The target, primosomal replication protein N from Thermithiobacillus: MPNAGLDTNLTHLGGIIAQVDPVRYTPAGKIVHGFVLEHRSVLLEAGLPRHSHCRIRVVAIDLAPEQLALIQPQTGVVVSGFLARERVGRENRLVLHAQAVRAAQGKSV

The starting binder, a nanobody: QVQLQESGGGLVQAGGSLRLSCAVSGITVSTAIMYWYRQAPGKQRELVAIIYPRGKTSYADSAKGRFTISRDNTKNTVYLQMDNLKPEDTAVYYCNAQEGSNNYWGQGTQVTVSS

The target site combines a helical patch (P65, E66, L68, A69), strand residues (Q19, V20, Y25, I31, H33) and loop residues (P22, V23, I71, Q72, P73). Numbering is sequential along each chain, not an antibody scheme. Every structure and binding outcome here is computed, and none is measured.

Each step makes one or more swaps in the nanobody and is compared with the template, the best design up to that point.

## Step 1: N103S

Q: N103, in the binder's CDR3, hydrogen-bonds to target Q72. Is N103S predicted to strengthen or weaken the complex?

A: Strengthen it, and the swap enters the template. Serine keeps the bond to Q72. Binder N96 now bonds to Q72 too, while binder Y35 and S58 meet target A69 and P65. The shorter polar side chain may let the nanobody settle closer.

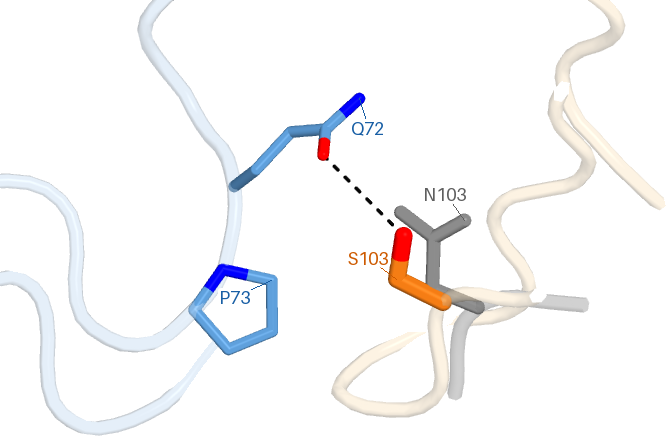
N103S beside target Q72 and P73, with the old side chain gray, the new one orange and target residues blue. In every panel, a dashed line is a polar contact in that particular model; the text counts only contacts that most of the models share.

## Step 2: I33Y

Q: Binder I33, in CDR1, rests against target V23. Does I33Y help or hurt predicted binding?

A: It hurts badly, leaving no reliable placement on the target. Tyrosine's long ring may not fit where isoleucine meets valine.

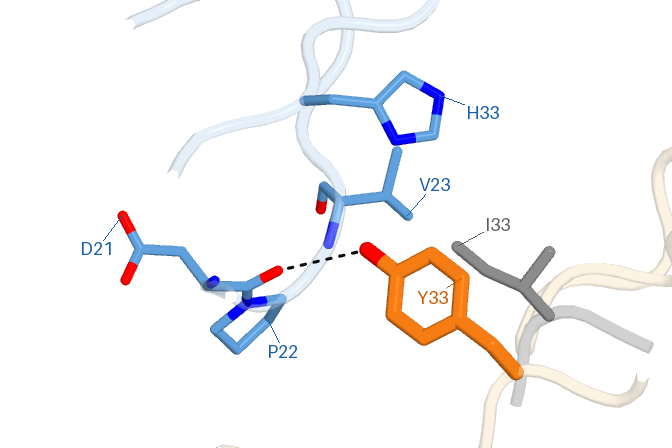
I33Y with target D21, P22, V23 and H33.

## Step 3: Q98D/E99K

Q: In CDR3, Q98 hydrogen-bonds to the target's I71 backbone and to Q72, which it also leans on. E99 has no steady partner. Assume Q98D/E99K is introduced: is binding predicted to drop?

A: Yes, steeply, and the binding mode becomes uncertain. Aspartate is shorter than glutamine and lacks its hydrogen-bond donor, but the charge reversal next door could also be responsible.

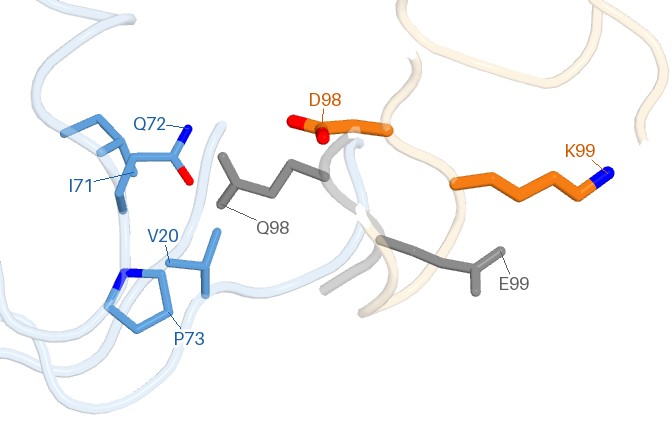
Q98D/E99K with target V20, I71, Q72 and P73.

## Step 4: P53W/S101V

Q: CDR2's P53 touches target V23, and CDR3's S101 hydrogen-bonds to the target's V20 backbone through both its own backbone and its side chain. Is P53W/S101V worth synthesizing for tighter binding?

A: No, it is predicted to bind far worse, with no dependable docking. Valine lacks serine's hydroxyl, and tryptophan puts bulk in place of a compact proline. Either could be the cause.

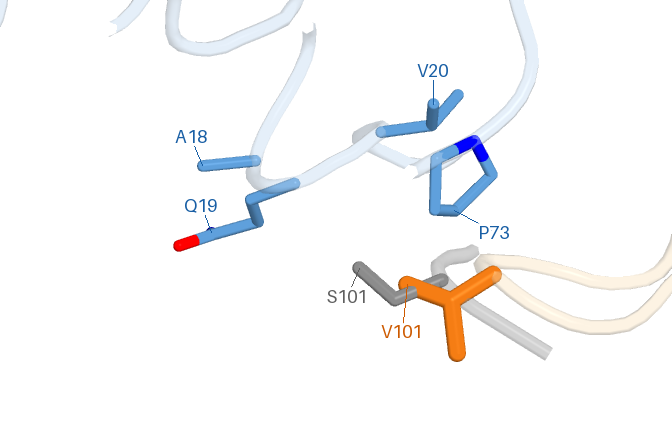
S101V with target Q19, V20 and P73.

## Step 5: Y52W/R54M

Q: In CDR2, Y52 lies against target I31 and H33, while R54 lies along target Y25 and makes a backbone hydrogen bond with it. True or false: Y52W/R54M is predicted to favor binding.

A: False; it is strongly disfavored, and no clear complex emerges. The larger ring may crowd its neighbors, or arginine's charged tip may be missed. The pair cannot tell us which.

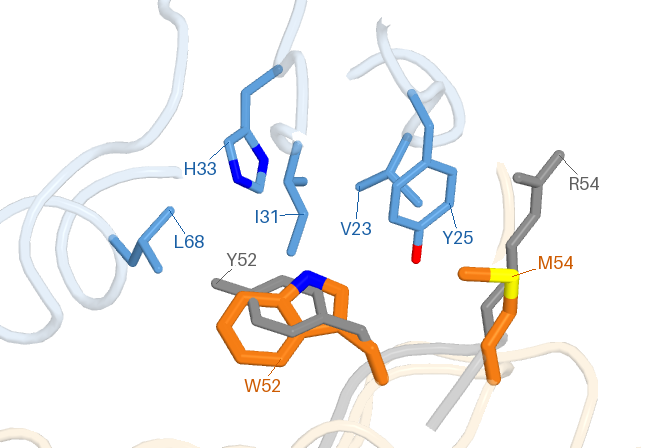
Y52W/R54M with target V23, Y25, I31 and H33.

## Step 6: Y52R

Q: Now binder Y52 alone changes, at its contact with target I31 and H33. Should Y52R strengthen or weaken the modelled complex?

A: It weakens it greatly, and the nanobody's position is unresolved. A flexible, charged chain is probably a poor substitute for a flat ring against this partly hydrophobic surface.

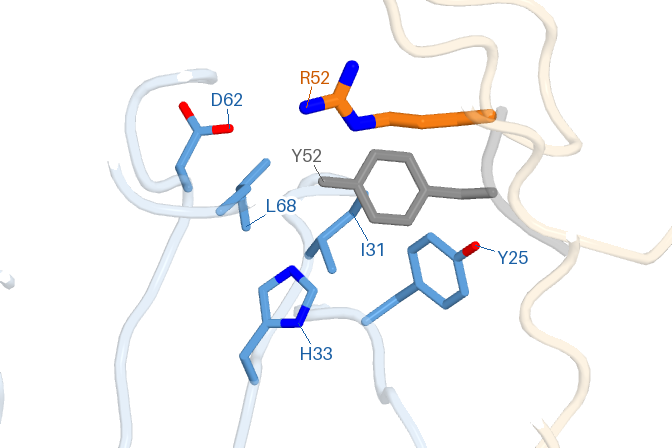
Y52R with target Y25, I31, H33 and D62.

## Step 7: Y52T

Q: Y52T puts a small hydroxyl-bearing residue in place of the ring that meets target I31 and H33. Does it help or hurt the prediction?

A: It hurts, though less severely than arginine, and the docking is again uncertain. Threonine likely cannot reach the surface that tyrosine covers.

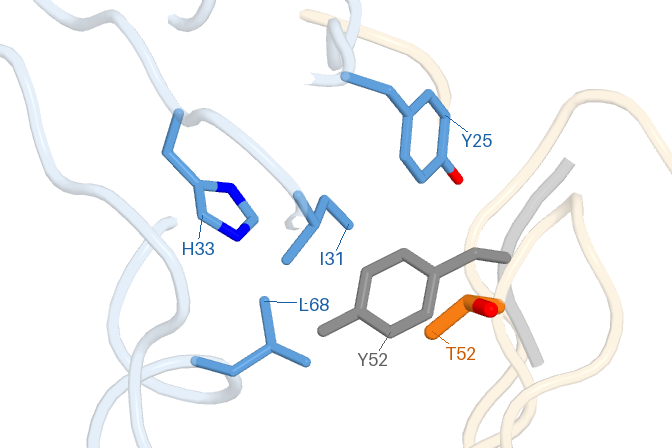
Y52T with target Y25, I31, H33 and L68.

## Step 8: Y59W

Q: Y59, in CDR2, only grazes target P65. With Y59W, is binding predicted to drop?

A: No, it is predicted to stay about level, and the template keeps tyrosine. Tryptophan also just brushes P65, so its extra surface seems to go unused.

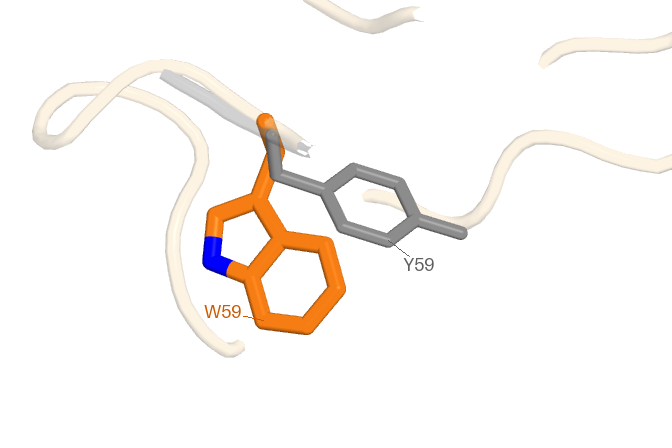
Y59W, with no target residue near enough to draw.

## Step 9: G100L

Q: CDR3's G100 skims target V20, D21 and P22. Would G100L be worth making for tighter binding?

A: No, the prediction is for weaker binding. Leucine does settle against P22, and binder L47 gains target E66. However, binder S101 loses its backbone-to-backbone bond with V20, and Q98 its bond to Q72. The added side chain probably shifts the loop at the expense of those bonds.

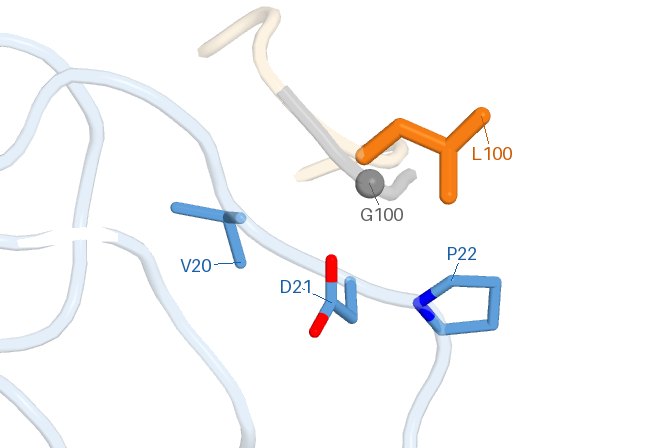
G100L with target V20, D21 and P22.

## Step 10: T28S/I50M

Q: CDR1's T28 has no steady target contact, and CDR2's I50 sits against target P65. True or false: T28S/I50M favors binding in the model.

A: True, and both swaps join the template. S28 still has no steady partner, M50 stays on P65, and binder Y52 gains target V23. Flexible methionine may fit the proline better, although its effect is not separated from that of T28S.

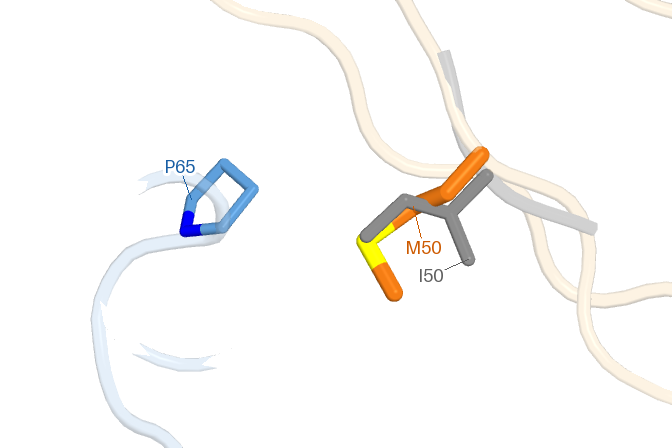
I50M beside target P65.

## Step 11: S58W

Q: S58, in CDR2, also touches target P65. Is S58W expected to strengthen or weaken the complex?

A: Weaken it sharply, with no trustworthy arrangement of the two proteins. The double ring is probably too large for the space beside the helix.

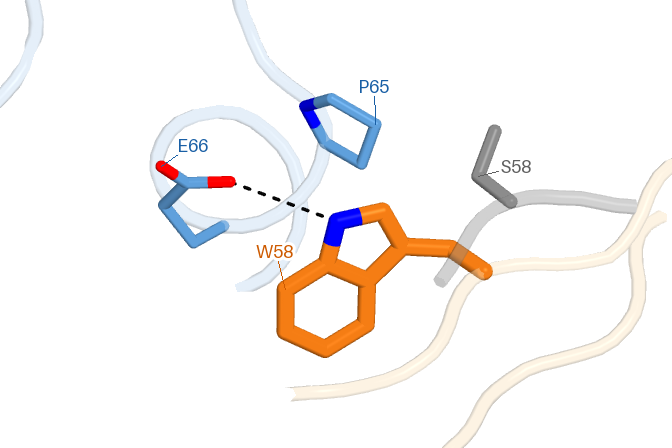
S58W with target P65 and E66.

## Step 12: S58E

Q: S58E replaces that same binder serine next to target P65 with an acid. Does it help or hurt computed binding?

A: It hurts a great deal, and the docking is again unreliable. Proline offers a carboxylate no partner, and the target's nearby E66 may repel it.

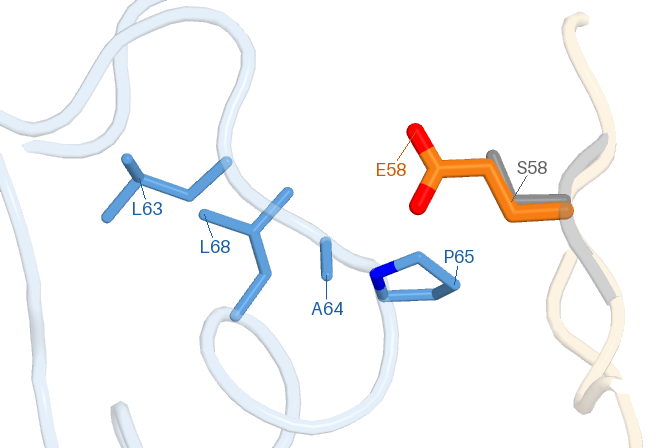
S58E laid onto the earlier design's pose, with target L63, A64, P65 and L68.

## Step 13: R54T

Q: Binder R54 lies along target Y25. Suppose we introduce R54T: is binding predicted to drop?

A: Yes, by a wide margin. Threonine still touches Y25, so the contacts alone do not explain the loss. Arginine's length or positive charge may matter against the aromatic ring.

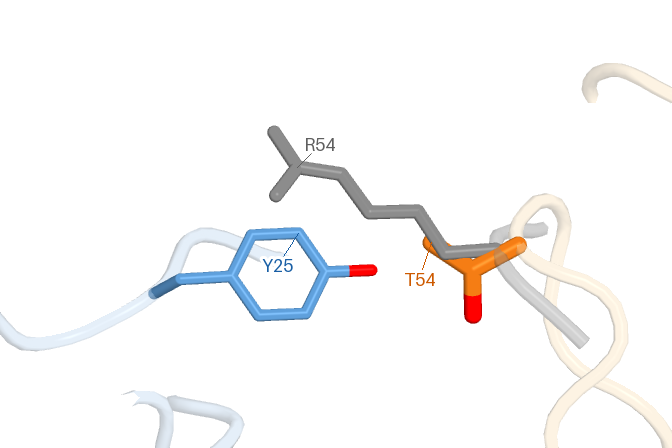
R54T beside target Y25.

## Step 14: M50F

Q: Binder M50 rests on target P65. Is M50F a candidate for synthesis if we want tighter binding?

A: Yes, it is predicted to bind better and becomes the template. Phenylalanine keeps the P65 contact, although binder I33 loses target V23. Aromatic faces often stack well on proline rings, which may explain the gain.

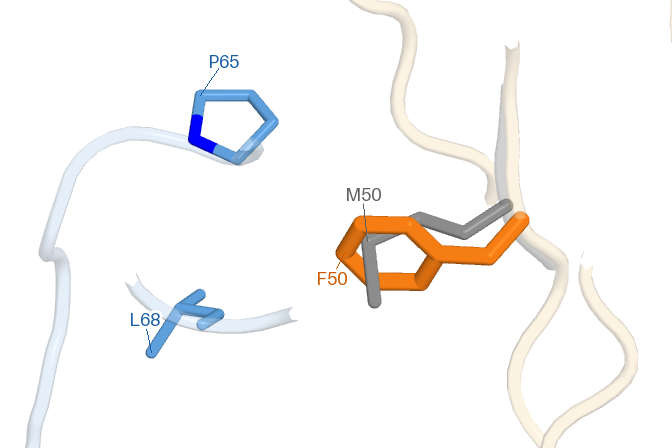
M50F with target P65 and L68.

## Step 15: N96R/G100R

Q: In CDR3, N96 hydrogen-bonds to target Q72, and G100 lightly brushes target V20 and P73. True or false: N96R/G100R should favor modelled binding.

A: False; it is heavily disfavored, and no settled complex appears. Long, charged side chains may overfill this region. Trouble at position 100 would agree with G100L, but N96R could contribute too.

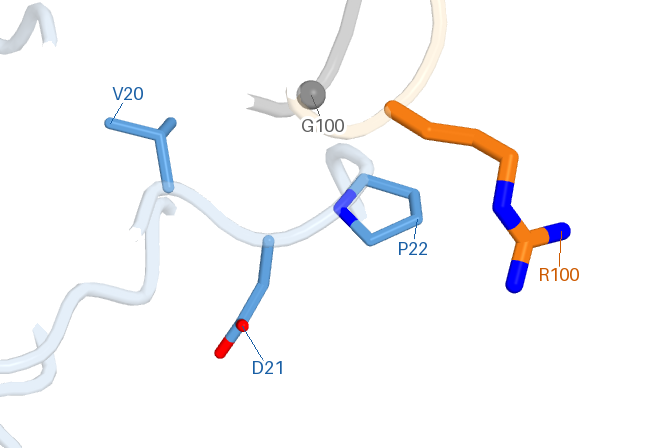
G100R with target V20, D21 and P22.

## Step 16: Y52F/S103T

Q: Binder Y52 now touches target V23, I31 and H33, and hydrogen-bonds to H33. Binder S103 bonds to target Q72 and touches P73. Does Y52F/S103T strengthen or weaken the predicted complex?

A: It weakens it drastically, leaving the placement in doubt. Phenylalanine lacks the hydroxyl that can bond to H33, and threonine adds a methyl group near P73. Both are modest changes, and neither can be blamed alone.

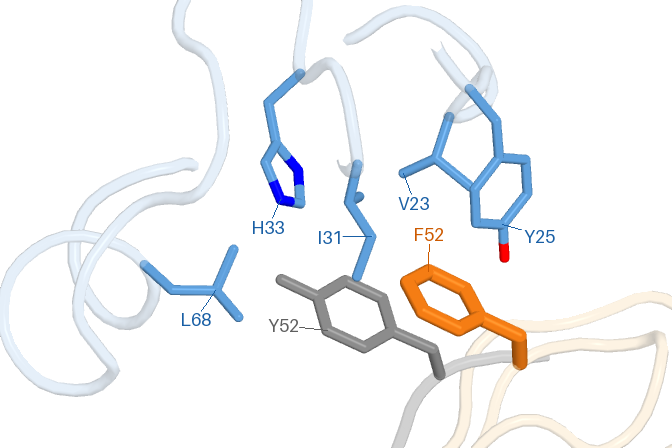
Y52F with target V23, Y25, I31 and H33.

## Step 17: F50I/Q98L

Q: Binder F50 sits on target P65, while binder Q98 bonds to the target's I71 backbone and leans on Q72. Does F50I/Q98L help or hurt predicted binding?

A: It hurts. I50 meets L68 instead of P65, and L98 trades the hydrogen bond for contact with P73. Binder Y35 and L47 lose target A69, while binder Y37 gains it and I33 regains V23. Given step 14, losing the ring at 50 is a plausible cause, though not an isolated one.

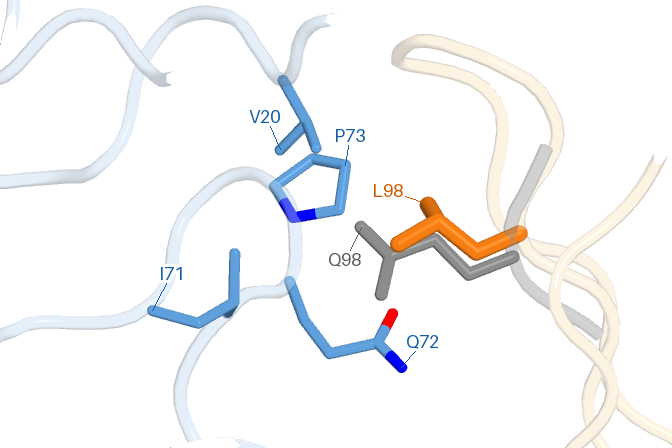
Q98L with target V20, I71, Q72 and P73.

## Step 18: P53V/S101N

Q: Binder P53 now only grazes target V23, and binder S101 holds the target's V20 backbone through its backbone and side chain. Assume P53V/S101N: is binding predicted to drop?

A: Yes. V53 has no steady contact. N101 touches target Q19 and still bonds to V20, but the backbone-to-backbone bond is gone. Target P73 also passes from binder S103 to Q98. The lost bond echoes G100L, though removing proline may matter as well.

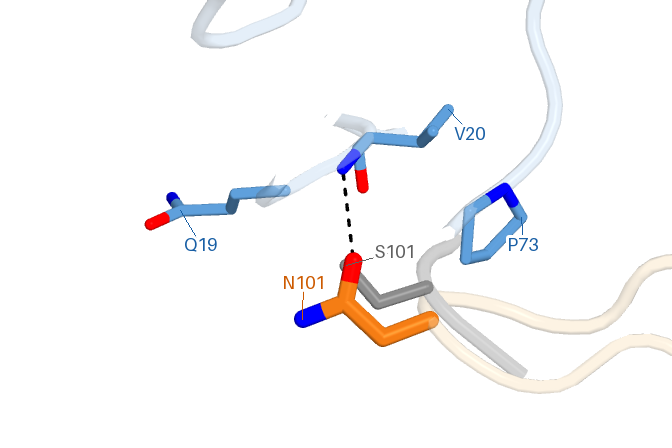
S101N with target Q19, V20 and P73.

## Step 19: S58L/Q98L

Q: Binder S58 now makes only slight contact with target P65, and binder Q98 still engages the target's I71 backbone and Q72. Is S58L/Q98L worth synthesizing for tighter binding?

A: Yes, binding is predicted to improve, and both swaps are kept. L58 nestles against P65 and L98 against P73. Leucine plausibly suits these nonpolar rings, and at 58 it avoids tryptophan's bulk and glutamate's charge. Q98L appears in both a losing and a winning pair, so its own contribution remains unknown.

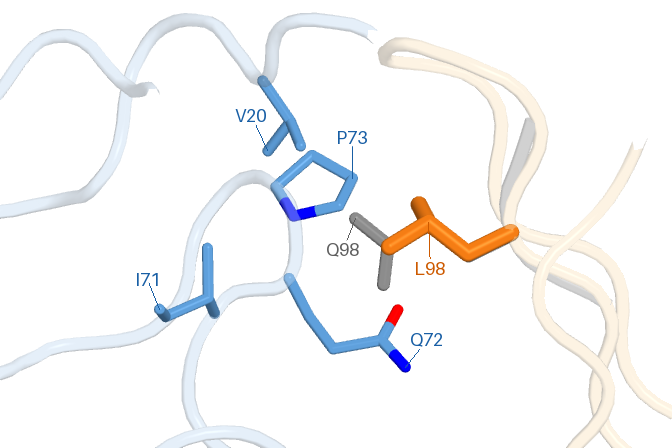
Q98L with target V20, I71, Q72 and P73.

## What the target wants

The best design carries T28S/I50F/S58L/Q98L/N103S. It is predicted to bind far better than the start, with a confidently modelled interface.

Its sequence: QVQLQESGGGLVQAGGSLRLSCAVSGISVSTAIMYWYRQAPGKQRELVAFIYPRGKTLYADSAKGRFTISRDNTKNTVYLQMDNLKPEDTAVYYCNALEGSNSYWGQGTQVTVSS

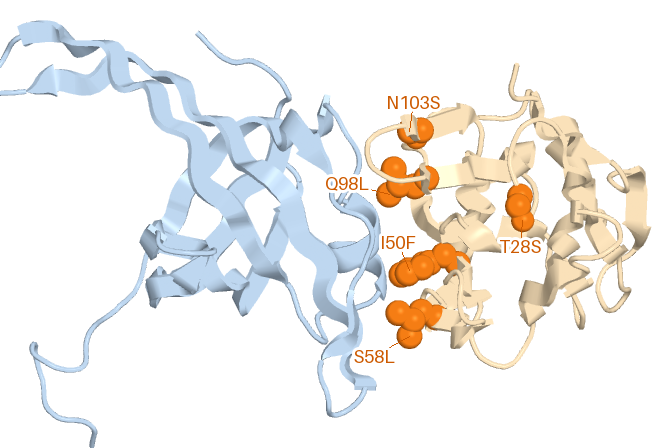
The final complex, with the target pale blue, the binder pale orange and side chains that differ from the start as orange spheres.

At the target's helix, the predictions favor nonpolar cover for P65: an aromatic ring at binder position 50, accompanied by L47 and L58. Binder Y35 and L47 touch target A69, and Y37 bonds to its backbone. Binder A60 and D61 meet target E66, although D61 brings a like charge close along with its backbone hydrogen bond.

On the target's strands, they favor binder Y52, covering V23, I31 and H33 and bonding to H33, and binder R54 along Y25. Every design that replaces either fares worse. Binder K56 adds contact with I31.

In CDR3, they favor small or polar residues: glycine at 100, S101 bonded to the target's V20 backbone, and N96 and S103 bonded to target Q72. Leucine at 98 is accommodated against target P73.

The predictions argue against tyrosine at binder position 33, tryptophan or glutamate at 58, and added bulk at 100. Above all, they favor covering the target's prolines while preserving binder Y52, R54 and the backbone pairing between binder S101 and target V20.